Shaping a minibinder against the flagella synthesis protein FlgN

The starting design is a 74-residue minibinder that lays two helices against a largely helical surface of FlgN, a flagella synthesis protein from Enterobacteriaceae. Helix 1 supplies most of the interface, and helix 2 adds a smaller patch. All structures and binding effects described here are computed, and experiments would be needed to confirm them.

Target sequence: MKNLNDILVRMQTLLTELEAVLTEEIKQLSRLQINPVSLQVVSDNKSRLLSAINFYDRQRKEEERISYVKAPYIKEHALATLWDKITRSVKHANELNQKSFRLFEIHMHKINELKKVLNQPGITLALYNENGQTNSKNSGNNYNISI

Starting design: MLNEEERRAIRNSRLAYRVLRRIARQSVRNFRILARIEGDVVGEEDDDDDDEEEEEEEREERVRRIARLAENLD

Predicted starting complex, target first:
Amino acid sequence: MKNLNDILVRMQTLLTELEAVLTEEIKQLSRLQINPVSLQVVSDNKSRLLSAINFYDRQRKEEERISYVKAPYIKEHALATLWDKITRSVKHANELNQKSFRLFEIHMHKINELKKVLNQPGITLALYNENGQTNSKNSGNNYNISI
Amino acid sequence: MLNEEERRAIRNSRLAYRVLRRIARQSVRNFRILARIEGDVVGEEDDDDDDEEEEEEEREERVRRIARLAENLD
Repeated sequence: MKNLNDILVRMQTLLTELEAVLTEEIKQLSRLQINPVSLQVVSDNKSRLLSAINFYDRQRKEEERISYVKAPYIKEHALATLWDKITRSVKHANELNQKSFRLFEIHMHKINELKKVLNQPGITLALYNENGQTNSKNSGNNYNISI
Repeated sequence: MLNEEERRAIRNSRLAYRVLRRIARQSVRNFRILARIEGDVVGEEDDDDDDEEEEEEEREERVRRIARLAENLD
């Protein structure tokens, strides 16, 4: 029981950190111009947290088997309280992950639309022939919007 | 001919594309790990399963959508 308590405390801490990293991911993805270096740092931190959370969740399940208890630990008040906090953090992390993915889809859509414009033969020639005036100024605004 | 600002924006878009692809793969992993944790809390009562089945189907649909997007990023 004390070992399971320690596992749950570690999971709660890691999930709180994951919520913070996902919030930062959303902030980075909400910028008009994405900073790929900053996003890569966030992604690396997220990967390490996910690995740690997975590790402790597997340890939790093993301890359940040994101690003959099961989530949501209704008969063990201290464990049930910790598990409730974990469950709320998981729900919130899922919501953040969904929001982050919707923002990702927006950026991917903008990139794909830009690829269509740049790959059209007539548009490509127009950009080449209209140096510095129309599309470069408006394209700058388009680039700022999508990235 | 593209000006320097346009060339820089295109280079930045390509770099962002690579990072975005990694984030999509991480999102799939994140959903899978978190869903596994939530599964330990799921009730085993059949009458409550209709709402949970709908949420699970939506979650699975989102994961499949993310996976398709990640595969198409090449």

Along binder helix 1, L20 and A24 rest on target F104, I23 meets target L39, and L34 and I37 lie against target V90. From helix 2, binder I66 and L69 cover target F101. Salt bridges flank these nonpolar contacts. This is the first working design, and every mutation below is in the binder.

1. With I23R and D40Q, both in helix 1, predicted affinity decreases. Originally, I23 touches target L39, while D40 forms salt bridges with target R60 and K61 despite lying near target D57. The variant cannot be placed reliably, so its contacts are unknown. A charge at a nonpolar site and the loss of charge pairing are both plausible costs.

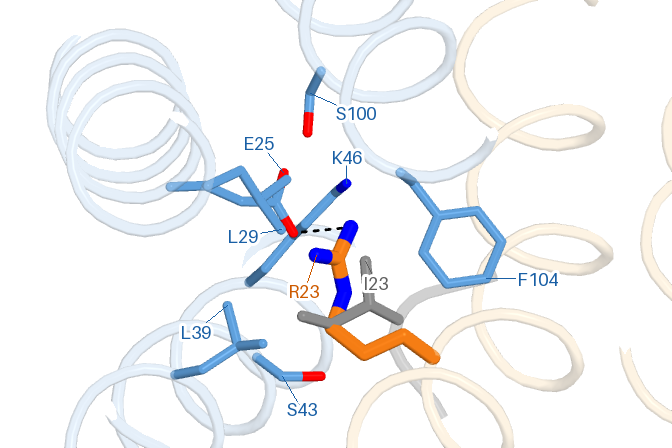
Binder I23R is shown near target L39, S43 and F104, with the old side chain gray, the new one orange and target residues blue. These views use one predicted model apiece and draw its polar contacts as dashes; the discussion ignores those that don't recur across predictions.

2. The helix 1 pair Y17M and R36Y comes out behind in the prediction. Methionine keeps the tyrosine's contacts with target M108 and I111. At position 36, a hydrogen bond to target N54 disappears, and the new ring only grazes target D57 and K61. That loss may outweigh the relief of removing a positive charge near K61.

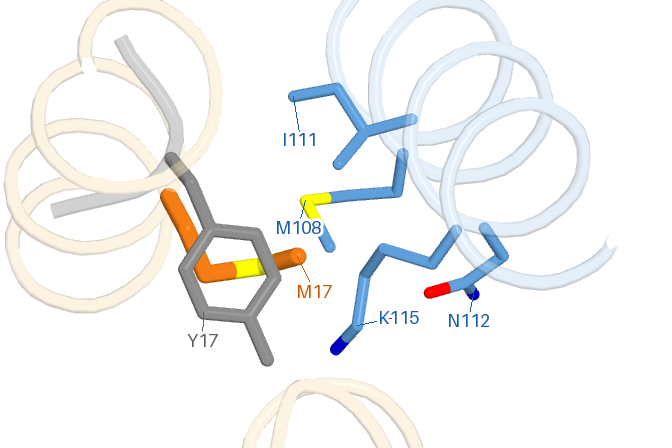
Binder Y17M is shown beside target M108 and I111.

3. Combining L15S and Q26R in helix 1 leaves predicted affinity about the same. Serine gives up most of the leucine's contact with target P36. Position 26 leaves target K46 for a hydrogen bond to target S43 and a salt bridge with target D44. The binder shifts and its N30 loses target N97, so gains and losses may cancel. Neither mutation is kept.

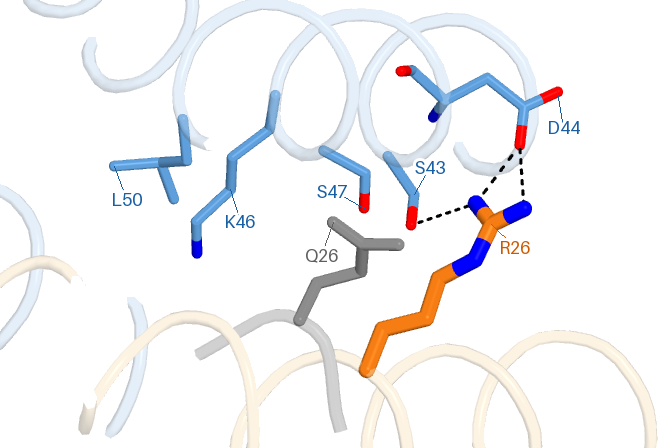
Binder Q26R is shown with target S43, D44 and K46.

4. Together, R22S and Q26K in helix 1 are predicted to be harmless, with no real gain. Serine drops the salt bridge to target D44, but the lysine picks it up in place of the glutamine's contact with target K46, and the binder shifts. A positive charge one turn along can apparently serve the same acid. The working design is unchanged.

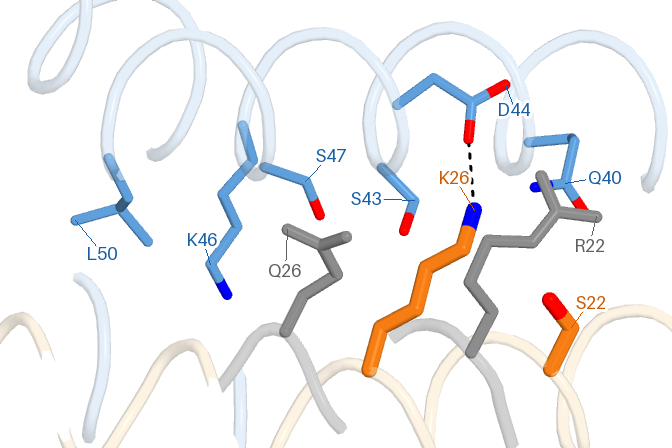
Binder R22S and Q26K are shown near target Q40, D44 and K46.

5. Predicted affinity decreases with V19I and L34F in helix 1. Position 19 keeps target L39 and Q40 but loses target P36. The phenylalanine retains the leucine's partners, target V90, A93 and N94, and also reaches target L15 and L18. Nearby, however, binder E38 loses its hydrogen bond to N94 and binder V41 leaves target W83. The larger ring may gain its contacts at its neighbors' expense.

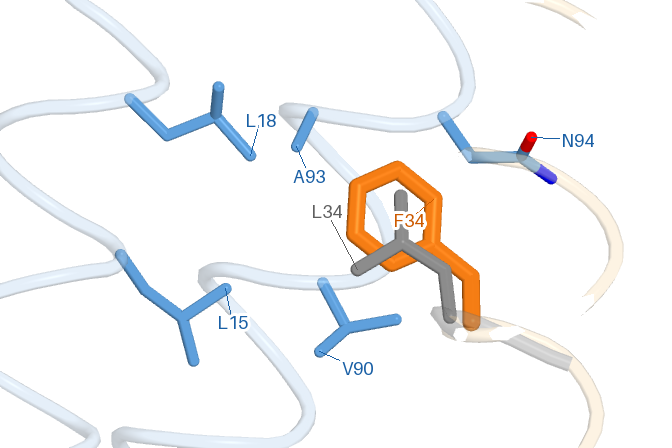
Binder L34F is shown among target L15, L18, V90, A93 and N94.

6. Pairing R29A with L34F in helix 1 is predicted to be harmful. The arginine lies against target L50 and hydrogen bonds to target S51 and the backbone of target S47, whereas the short alanine makes no lasting contact. The phenylalanine adds target L18, while binder V41 again loses target W83. Either mutation could be responsible.

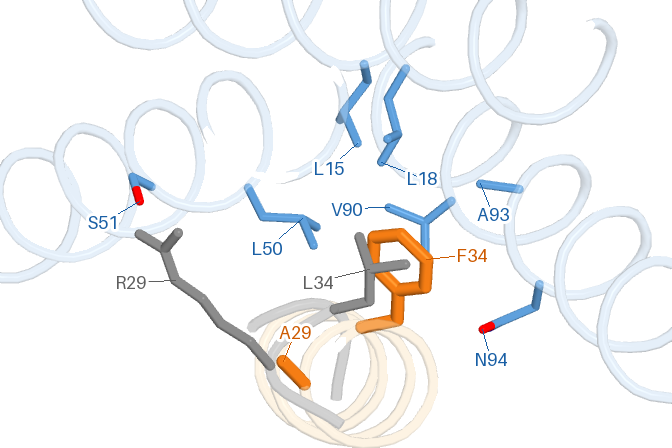
Binder R29A and L34F are shown with target L18, L50, S51 and V90.

7. The variant with E6H and I37F, both in helix 1, comes out behind in the prediction. Binder E6 has no stable partner, while I37 fits against target D57, W83 and V90. No dependable arrangement emerges for the variant, so crowding by the aromatic ring is only a possibility.

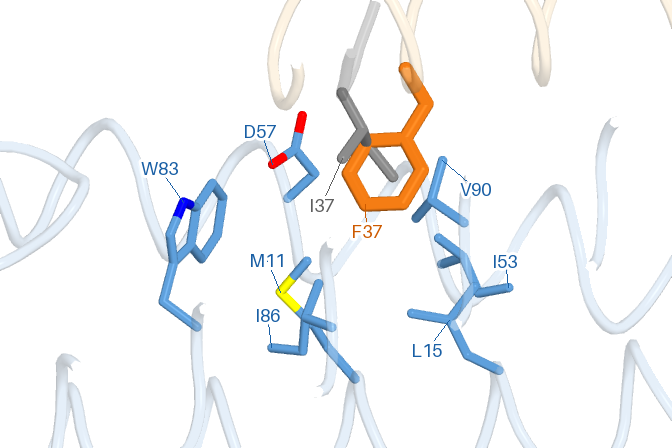
Binder I37F is shown near target D57, W83 and V90.

8. When L34F accompanies R36L in helix 1, predicted affinity decreases. The ring reaches target L18, but binder E38 loses its hydrogen bond to target N94. Leucine at 36 cannot replace the arginine's hydrogen bond to target N54 and hardly reaches the target. Added nonpolar contact seems not to repay these polar losses.

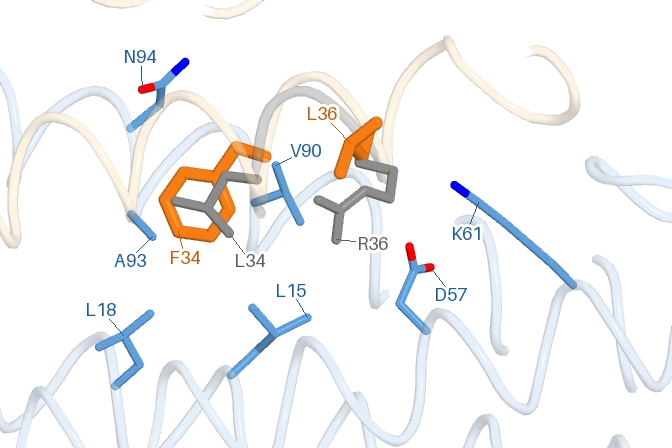
Binder L34F and R36L are shown with target L18, D57, K61 and N94.

9. With Y17M and A24L in helix 1, predicted affinity decreases sharply. In the working design, Y17 lies on target M108 and I111, and A24 faces target F104. The variant has no trustworthy bound structure. An alanine already touching a ring may leave little room for leucine, although the tyrosine's removal could also matter.

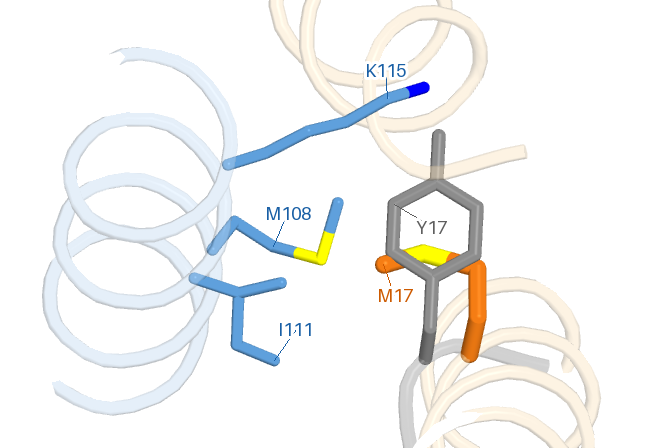
Binder Y17M is shown with target M108, I111 and K115.

10. A16L in helix 1 and R65Q in helix 2 come out about level in the prediction. Leucine extends the alanine's contact with target I34 to target P36 and I111. Glutamine gives up the salt bridge to target E105, which binder R62 takes over. Binder L20 and L73 lose target I34 and M108 respectively, perhaps offsetting the new packing. The starting design remains the working design.

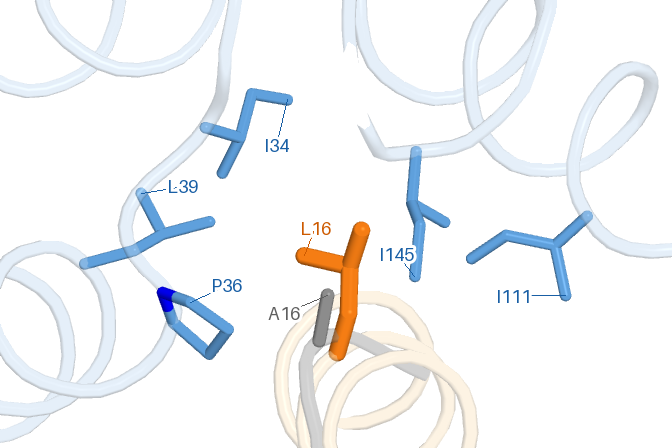
Binder A16L is shown beside target I34, P36 and I111.

11. The helix 1 mutations A24N and I33V are predicted to be harmful together. Asparagine still touches target F104, placing a polar amide against a nonpolar ring. The shorter valine keeps target N54 but loses target L50. The binder also shifts, breaking the salt bridge between its D40 and target R60. Any of these changes may contribute.

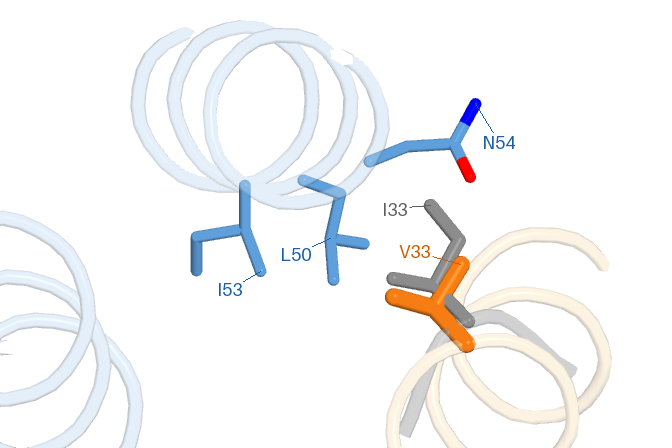
Binder I33V is shown with target L50, I53 and N54.

12. With I10D and F31Q in helix 1, predicted affinity increases greatly. Aspartate gives up the isoleucine's contact with target L118 and finds no stable partner. Where phenylalanine merely rests on target N97 and Q98, glutamine hydrogen bonds to both and touches target F101. An amide plausibly suits these polar neighbors better, though the two mutations are not tested separately. The binder shifts, bringing its L20 onto target P36 and I111 while its L15 leaves P36. This variant becomes the working design.

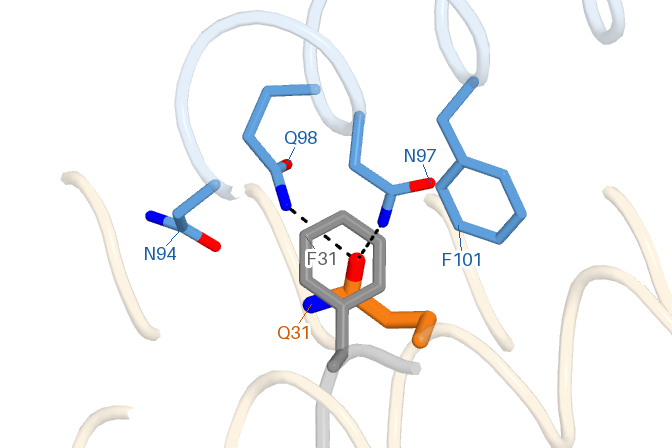
Binder F31Q is shown with target N97, Q98 and F101.

13. Adding A9L in helix 1 and V63M in helix 2 leaves predicted affinity essentially unchanged. Leucine reaches target Y143, where alanine has no lasting contact, and methionine rests on target F101 as valine does. Binder V41 loses target I86. The exchange appears to bring no net benefit, and it is not carried forward.

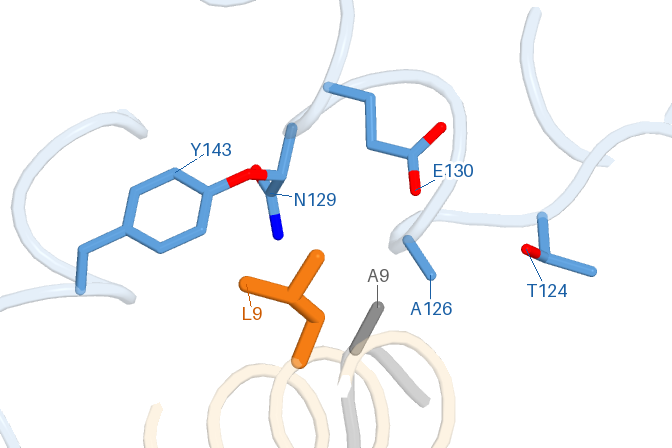
Binder A9L is shown near target T124 and Y143.

14. E6Q with L34F, both in helix 1, comes out behind in the prediction. Position 6 has no regular target partner before or after. Binder L34 now lies against target L50, N94 and N97, and phenylalanine adds target L18 and A93. These contacts do not explain the decline, but its recurrence with different companion mutations points to L34F.

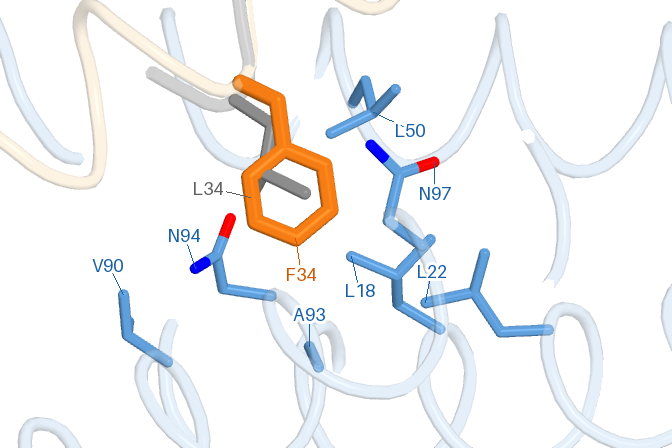
Binder L34F is shown among target L18, L50, A93, N94 and N97.

15. V28A in helix 1 and R59M in helix 2 are together predicted to be helpful. Alanine gives up only a glancing contact with target F101. Methionine keeps the arginine's contact with target Q98 and adds target N97 and F101, suggesting that a flexible, uncharged chain fits well beside the ring. Binder L20 gains target M108 and binder L73 gains target I111, although binder Q31 loses F101 and its hydrogen bond to Q98. Both mutations join the working design.

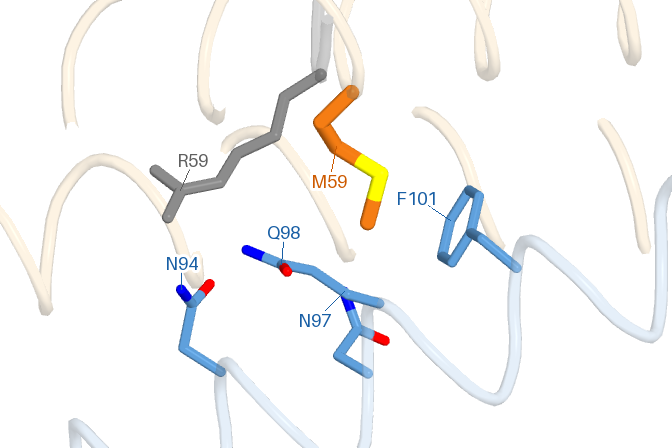
Binder R59M is shown with target N97, Q98 and F101.

16. Predicted affinity decreases steeply with V19I and N30A in helix 1. Isoleucine adds target L39 to the valine's contacts with target P36 and Q40. Alanine still touches target L50 but loses the asparagine's hydrogen bond to target S47. The binder adopts a different placement, so that bond may help position the helix, or the extra bulk at 19 may displace it.

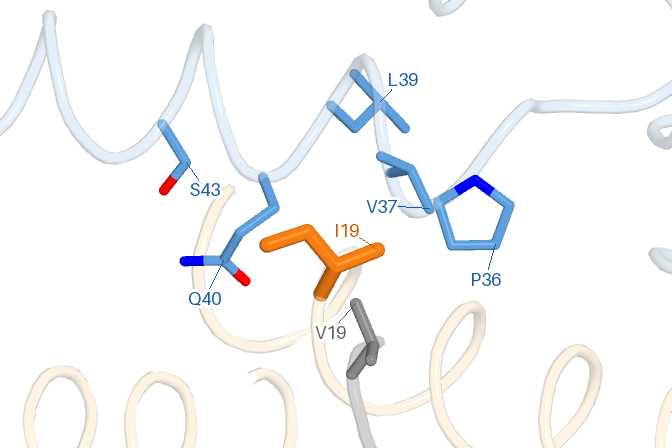
Binder V19I is shown near target P36, L39 and Q40.

17. L2F in the N-terminal loop and A24D in helix 1 come out far behind in the prediction. Position 2 goes from no lasting contact to brushing target T124. Aspartate takes the alanine's place against target F104, where shielding a charge from water is probably costly. The binder shifts, and its Q31 loses the hydrogen bond to target N97.

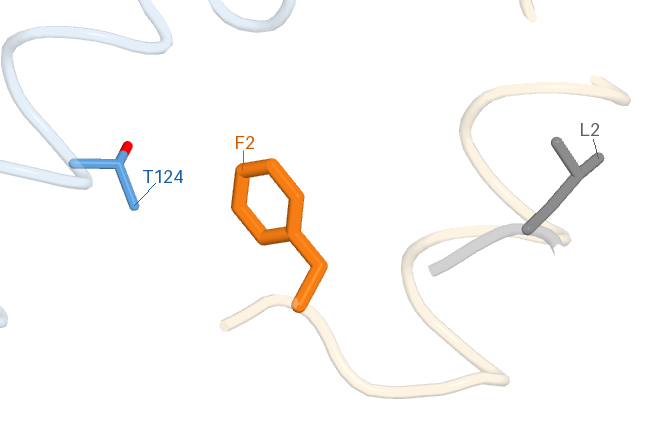
Binder L2F is shown near target T124, with the earlier binder superimposed on the new placement.

The best design overall is variant 15, which carries I10D, V28A, F31Q and R59M. It comes out far ahead of the start in the prediction, and its interface is modelled with confidence.

Final design: MLNEEERRADRNSRLAYRVLRRIARQSARNQRILARIEGDVVGEEDDDDDDEEEEEEEMEERVRRIARLAENLD

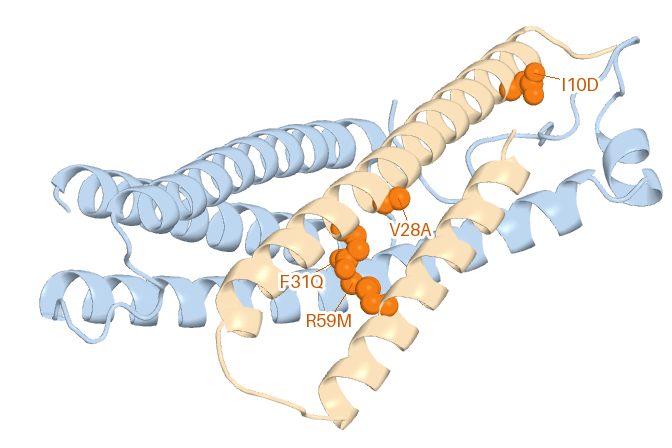
The final complex is shown with the target pale blue, the binder pale orange and the side chains that differ from the start as orange spheres.

Against FlgN, the predictions favor nonpolar side chains over the target patch formed by F101, F104, M108 and I111. Binder L20, I23 and A24 cover it from helix 1, and binder M59, V63, I66, L69 and L73 from helix 2. Beside this patch they favor amides that hydrogen bond: binder Q31 with target N97, binder N30 with target S47, and binder Q26 with target S43 and D44, although position 26 also tolerated a positive charge in the starting design. Complementary charges complete the interface, with binder R22 facing target D44, binder D40 facing target K61, and binder R62 and R65 facing target E105.

The predictions also favor keeping alanine at binder position 24 and leucine at 34. Every variant with a larger side chain at 24 falls behind, whether that side chain is nonpolar, polar or charged, as does every variant with phenylalanine at 34 despite its added contacts. More tentatively, they argue against a charge at binder position 23, an aromatic ring at 37, and replacing binder Y17, N30 or R36. Because the mutations come in pairs, each single-position preference remains an inference.